# Mutational analysis of a minibinder against endoribonuclease YbeY

The target was endoribonuclease YbeY from Chloroflexota, possibly represented by a single domain. Its binding site combined a sheet surface, neighbouring helices and a long loop. All structures and binding outcomes described here were computed, not measured.

Target sequence: MNHRRAWMPDSPHSLQEIDISVDEPYQQELSEVWLRTVMEAALVEALPQGEPAQVGLVVTDDKTVQELNRQFRGLDEVTDVLSFSASHSGHWEGDPQESDEASPESVDSEELNFVLPPGEPSPLGEVIISFPQTIRQAQERNGPVEQELALLIIHGVLHLVGYDHMEPEDEAQMQAKERSALAAVSQLEAGI

Starting 64-residue minibinder: QDPVERLLERLARLARREAKRFSSDGYDLGFEPVREGDDTWLELFLRAPDEGEPRKAGRFRILV

Here is the predicted structure of the unmutated complex.
């Protein structure tokens, strides 16, 4: 008998706090319900244990992203997505003066997973996207704008939890999670 | 309102919710970009109403 099939995780939607802001010129083009669906699919991949999280999404214009990039990265250029990550692997990087937990000389990652208060969502950060740049990239790929936007959202959320593409192995893992989240969005759209 | 200020207010709300140990009504938040090697951070500073100097409260890693 296969007893491992008896468990199912609770719905991540009831535990997640997602704050979506769409600039006014784009509000009639984008469904907040659909954006929330994409964010939820991204969070399933980013937090496979279903940890409660707080995360923001901002869909804005080229000028806003360019100004953010200029002020905070020193690059006066448009980018498609910016992520402001409040934590890595689900932990808030707070004031390091209080303890040695901000000095990662040893590996104690299993014990660090229990620092959050019970039931409170962990702040992940903010994902900021230029919608005009998304449109241009969709056109370059000869694909739907919604598919490109979903990819950028998922990409940004995975960055919030510490996925990156510095090494080929990390890039492959991130891309696999992106594909999985995109597939989940397509399945949910078919049921909607 | 300036879109950069709107983002900083979103980040401040997120930080205040997690940083309950700094919660006094009316504390100020400040942000400063910091480069460390190839990484770029936005450092958060807090000042409670009864404290003279801001203190570092955390940071956001900026990613693309």

Initially, the binder's helix lay across target Leu68, Val58 and Phe84, while its third strand paired with the backbone of target Ser83 and Ser85. Each variant was compared with the reference, the best design up to that point.

## 1. R13A and L14I

With R13A and L14I installed in the helix, the binder was predicted to perform about as well as the reference. Ala13 gave up the salt bridge to target Asp19, and Ile14 retained target Pro123 and Gly125 but not Gln54. Both lost contacts appeared dispensable, and the starting design remained the reference.

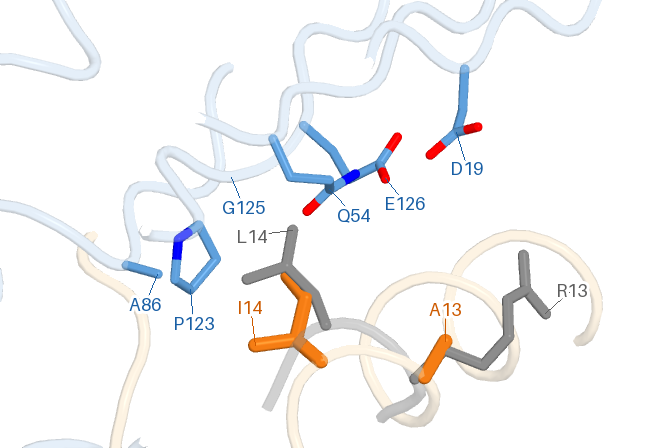
R13A and L14I near target Asp19, Gln54, Pro123 and Gly125, with old side chains gray, new ones orange and target residues blue. The close-ups each come from a single predicted structure, whose polar contacts are dashed; the text follows the consensus of the predictions, so the two can differ.

## 2. L44N

The L44N variant, modelled with the target, was a far weaker binder and was discarded. Leu44, in the second strand, had only grazed target Trp92, yet with asparagine the pose shifted and binder Val4 and Pro33 left target Phe72. The polar replacement may have disturbed the binder's own hydrophobic packing.

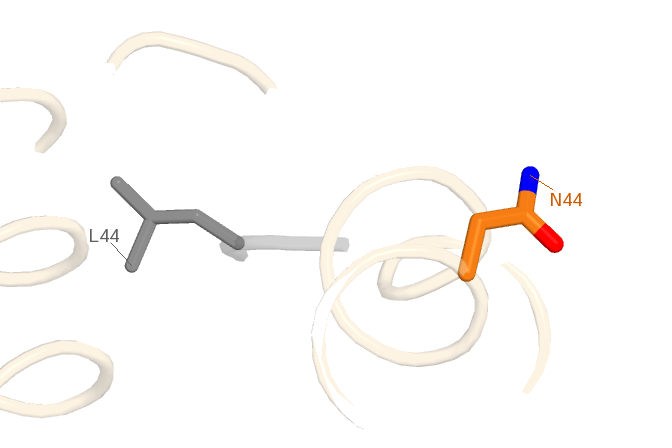
L44N, with the old binder superposed on the new pose and no target residue close enough to draw.

## 3. P3T and F22Y

With P3T and F22Y, predicted association deteriorated, and neither was kept. At the helix start, Thr3 met target Thr64 as proline had, while loop position 22 made no lasting target contact with either residue. The pose shifted and binder Val4 lost target Gln71 and Phe72, but neither mutation could be singled out.

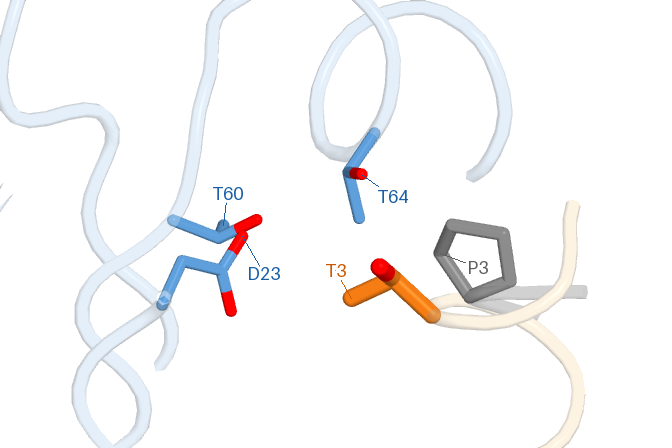
P3T near target Asp23, Thr60 and Thr64.

## 4. R13Y

R13Y ranked below the reference in predicted binding and was dropped. The helix exchanged a salt bridge with target Asp19 for a glancing contact with target Glu17. Because variant 1 had tolerated losing that bridge, the likelier problem was a bulky ring beside this acidic patch.

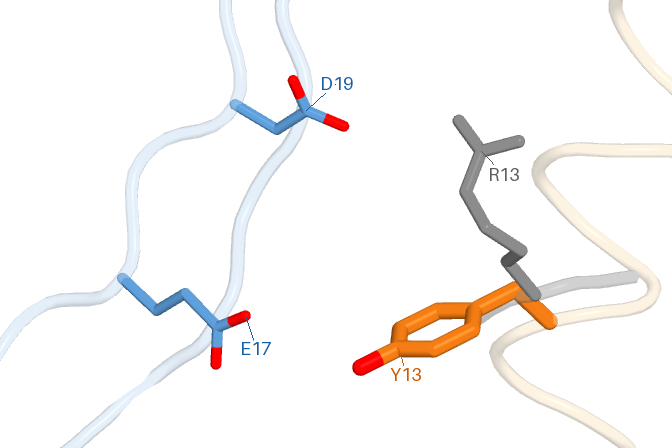
R13Y beside target Glu17 and Asp19.

## 5. L7I and L8R

In the variant carrying helix mutations L7I and L8R, predicted recognition was intact. Ile7 kept target Leu68 and Ile128 and traded Phe84 for Val58, while Arg8 lay against target Phe72, which leucine had only brushed. Binder Val4 lost target Gln71 and Phe72. Gains and losses may have balanced, and the reference stood.

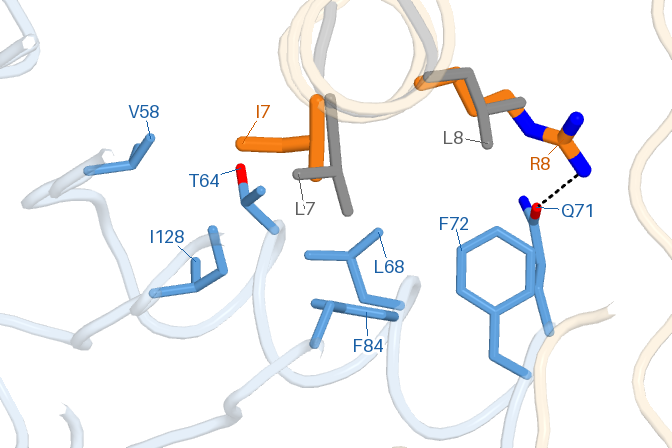
L7I and L8R among target Val58, Leu68, Phe72, Phe84 and Ile128.

## 6. E18R

Grafting E18R onto the reference improved its predicted grip. Near the helix end, Arg18 preserved glutamate's packing against target Trp92 and Pro123, adding a salt bridge to Asp95 and a hydrogen bond to the Ala86 backbone. Binder Arg55 and Ala57 also engaged target Glu93. A positive charge plausibly suited this acidic loop better, and the variant became the reference.

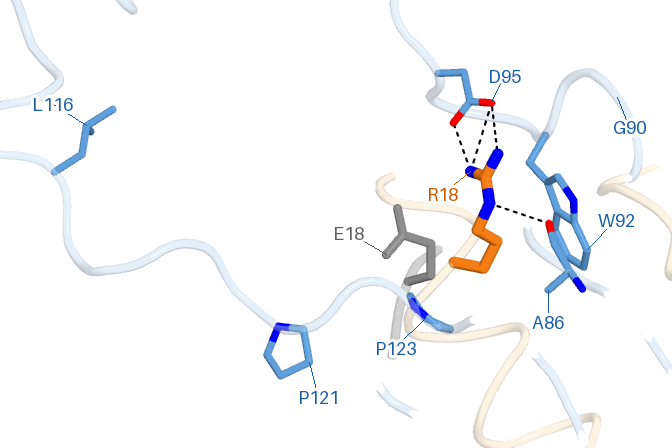
E18R with target Ala86, Trp92, Asp95 and Pro123.

## 7. A19Y and A57I

With A19Y and A57I in place, the model indicated an equivalent binder, and neither was retained. Tyr19, on the helix, hydrogen-bonded to target Glu93, which alanine had scarcely reached. Ile57, in the third strand, kept a backbone bond to the same residue. The added contact brought no evident benefit.

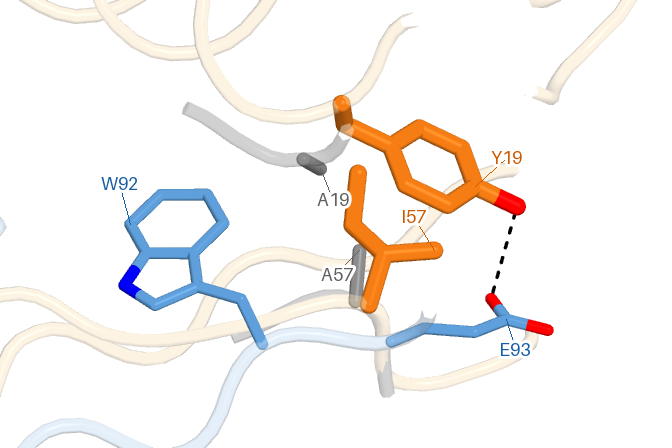
A19Y and A57I beside target Trp92 and Glu93.

## 8. R61K and L63Y

The variant with R61K and L63Y was modelled as a stronger binder and became the reference. Both third-strand positions kept their backbone pairing. Lys61 still rested on target His88, without arginine's hydrogen bond, while Tyr63 covered target Ser83 and Ser85 in addition to His159. Binder Arg59 gained a hydrogen bond to target His91. The broader ring may have helped, although the mutations were not separated.

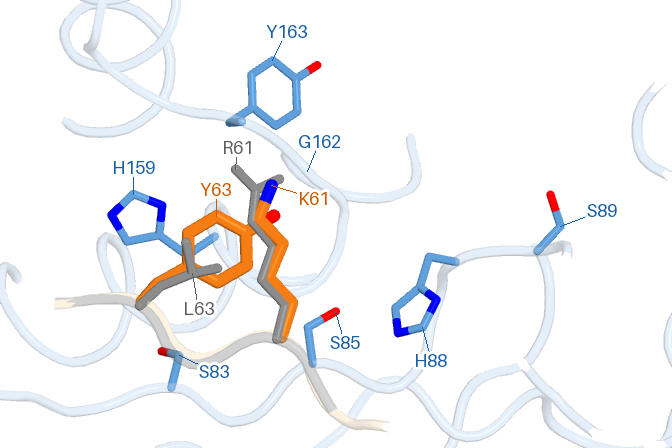
R61K and L63Y near target Ser83, Ser85, His88 and His159.

## 9. V4F and A15M

With helix mutations V4F and A15M, predicted association deteriorated sharply, and both were rejected. Phe4 contacted target Gln71 and Phe72 instead of Glu67 and Leu68, while Met15 stayed on target Trp92. Binder Leu8 lost target Phe72, Leu11 lost target Phe84, and Arg18 lost its bond to target Ala86. The added bulk may have unseated these helix side chains.

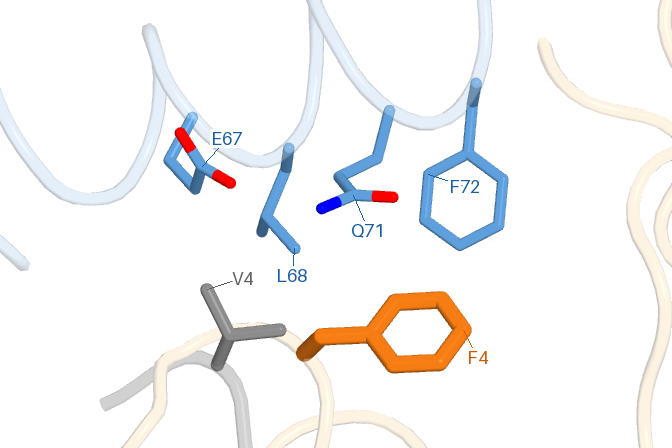
V4F near target Glu67, Leu68, Gln71 and Phe72.

## 10. G37V

G37V was computed to bind less well than the reference and was not kept. Neither residue at this loop position contacted the target steadily, but binder Arg59 lost target His91 and Trp41 moved from target His88 to Ser89. The loop may have needed glycine's backbone freedom.

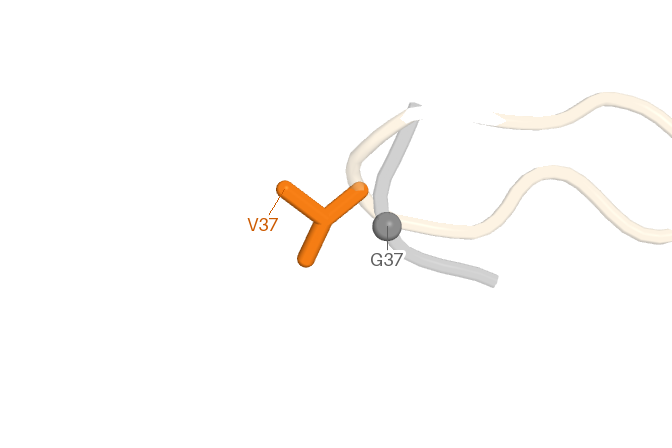
G37V, with no target residue close enough to draw.

## 11. R59P and K61I

In the variant combining R59P and K61I, predicted recognition was far poorer, and the reference was unchanged. Pro59 lost arginine's bonds to target His91 and Trp92. Ile61 remained paired with target Ser85 but lay against Trp92 rather than His88, and the pose shifted. Proline, lacking a backbone NH, may have disrupted the third strand.

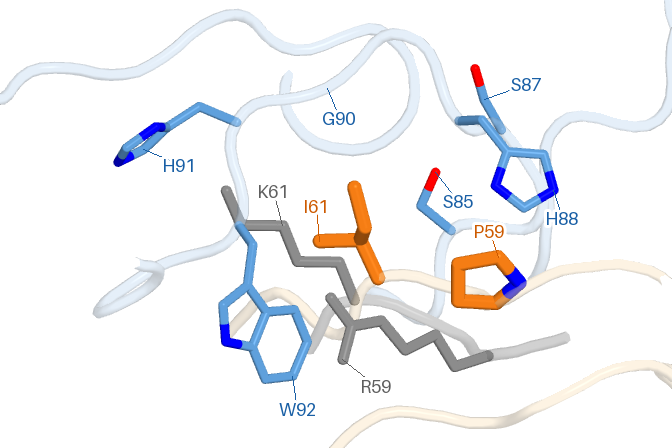
R59P and K61I near target Ser85, His88, His91 and Trp92.

## 12. R59D and K61Y

Grafting R59D and K61Y onto the reference loosened its predicted grip, so neither was adopted. Backbone bonds to target Trp92 and Ser85 survived, but Asp59 lost target His91 and Tyr61 lost target His88. Long, flexible basic side chains seemed better suited to these histidines.

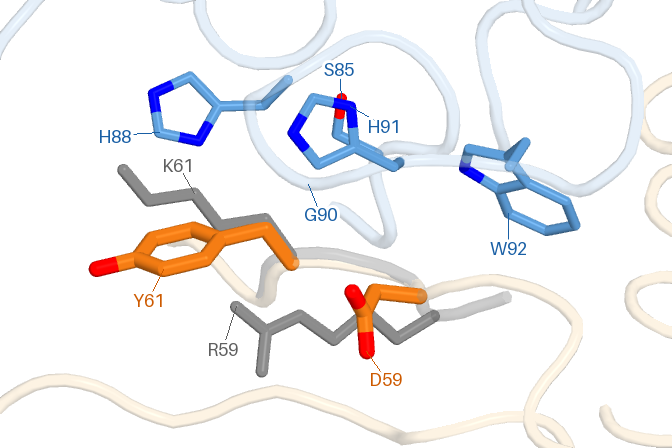
R59D and K61Y near target Ser85, His88, His91 and Trp92.

## 13. L7F and K56L

With L7F and K56L installed, the binder was predicted to be superior and became the reference. On the helix, Phe7 retained target Leu68, Phe84 and Ile128 and also reached Val58 and Glu126. Leu56, in the third strand, just brushed target Glu93, where lysine had made no lasting contact. Fuller occupation of the hydrophobic patch was the likelier explanation, though L7F was not tested alone.

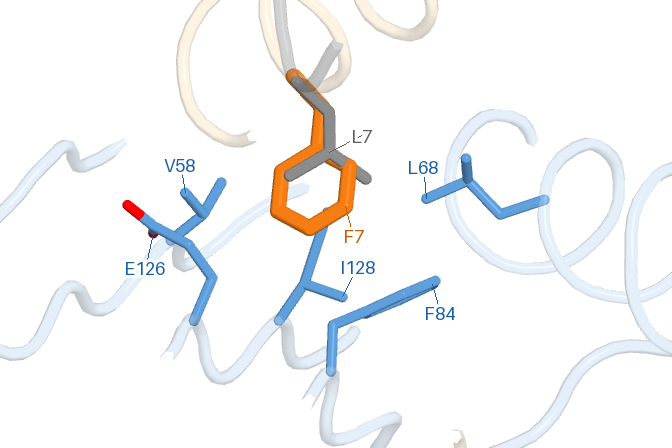
L7F among target Val58, Leu68, Phe84, Glu126 and Ile128.

## 14. G58A

The G58A variant was modelled as a weaker binder and was set aside. Gly58, in the third strand, had lightly touched target His91 and Trp92. Alanine held neither, and binder Arg59 lost its backbone pairing with target His91. Even a methyl group apparently hindered the loop's close approach.

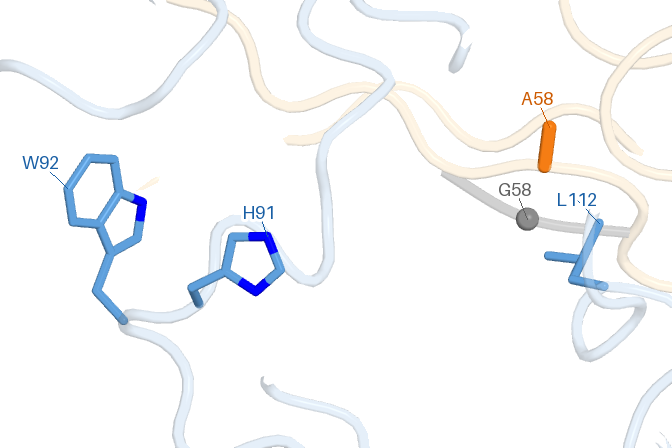
G58A near target His91 and Trp92.

## 15. G58V and F60H

With G58V and F60H in the third strand, predicted association fell steeply, and both were discarded. Val58 grazed target Ala86 instead of His91 and Trp92. His60 kept target Phe84, Ser85 and Ala86 but lost Trp92, as did binder Ala15. Crowding at position 58 and a more polar ring at 60 could both have contributed.

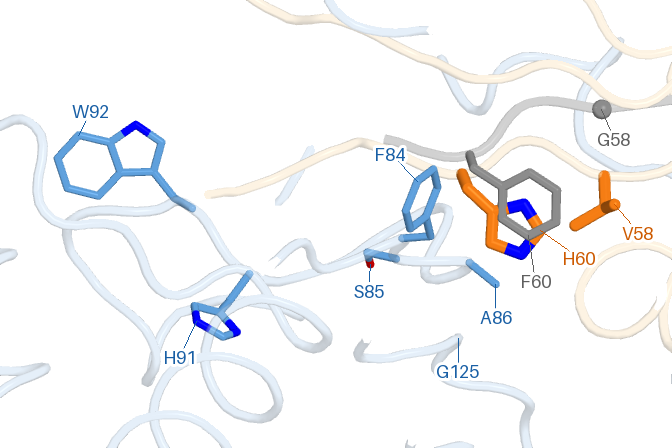
G58V and F60H near target Phe84, Ala86, His91 and Trp92.

## 16. V34I

V34I placed below the reference in predicted binding and was not retained. This first-strand position had no stable target contact before or after. Binder Trp41 lost target His88 and His91, and Arg59 lost its backbone pairing with the latter, but the contacts did not explain how this conservative mutation acted.

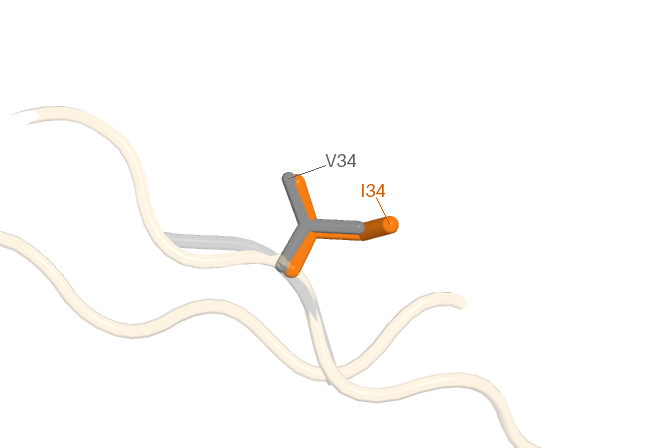
V34I, with no target residue near enough to be shown.

## 17. G37V and K61R

In the variant with G37V and K61R, predicted recognition was much poorer, and the reference stood. Val37 again made no stable target contact, and Arg61 kept the pairing with target Ser85 but left His88. Binder Trp41 lost target His91, and Arg59 lost its bonds to that residue. G37V had already been unfavorable alone, so arginine's share remained uncertain.

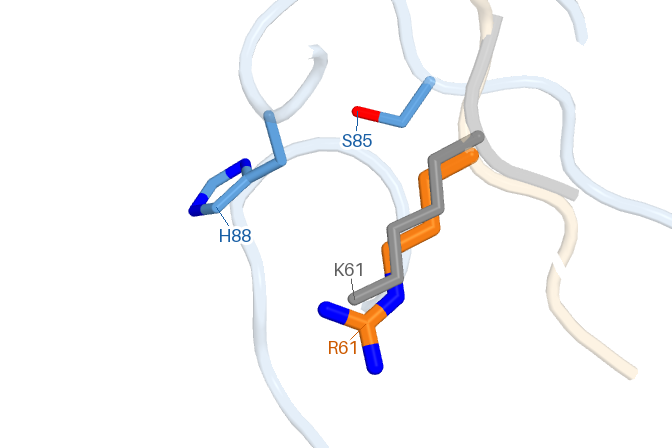
K61R beside target Ser85 and His88.

## Final design and requirements of the target

Variant 13 was the best overall, carrying L7F, E18R, K56L, R61K and L63Y. It was predicted to bind far better than the starting design, with a confidently modelled interface.

Final sequence: QDPVERFLERLARLARRRAKRFSSDGYDLGFEPVREGDDTWLELFLRAPDEGEPRLAGRFKIYV

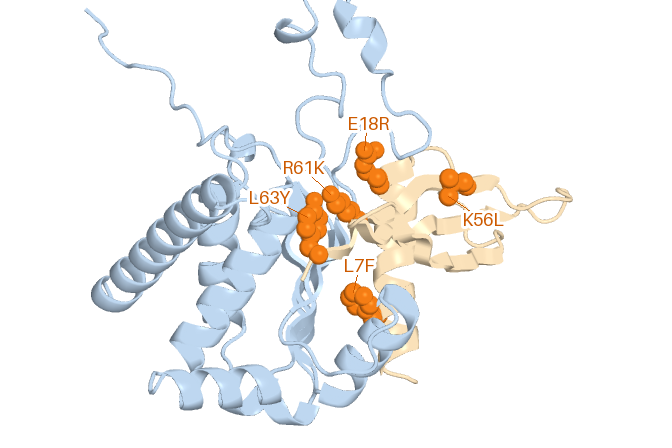
The final complex, with the target pale blue, the binder pale orange and side chains differing from the start as orange spheres.

The predictions favored hydrophobic coverage around target Phe84, supplied by binder Phe7, Leu11, Leu42, Phe60 and Ile62. Basic helix residues complemented the surrounding acids: binder Arg10 met target Asp19 and Glu126, and Arg18 met target Asp95. The salt bridge from binder position 13 appeared optional.

Along the third strand, the models favored backbone pairing through binder positions 57, 59, 61 and 63, with glycine at 58, long basic side chains at 59 and 61, and tyrosine at 63. They disfavored single mutations that replaced binder Gly37 or Gly58, enlarged Val34, made Leu44 polar or put tyrosine at 13. Paired mutations also cautioned against extra bulk at binder positions 4 and 15, proline or aspartate at 59, and histidine at 60.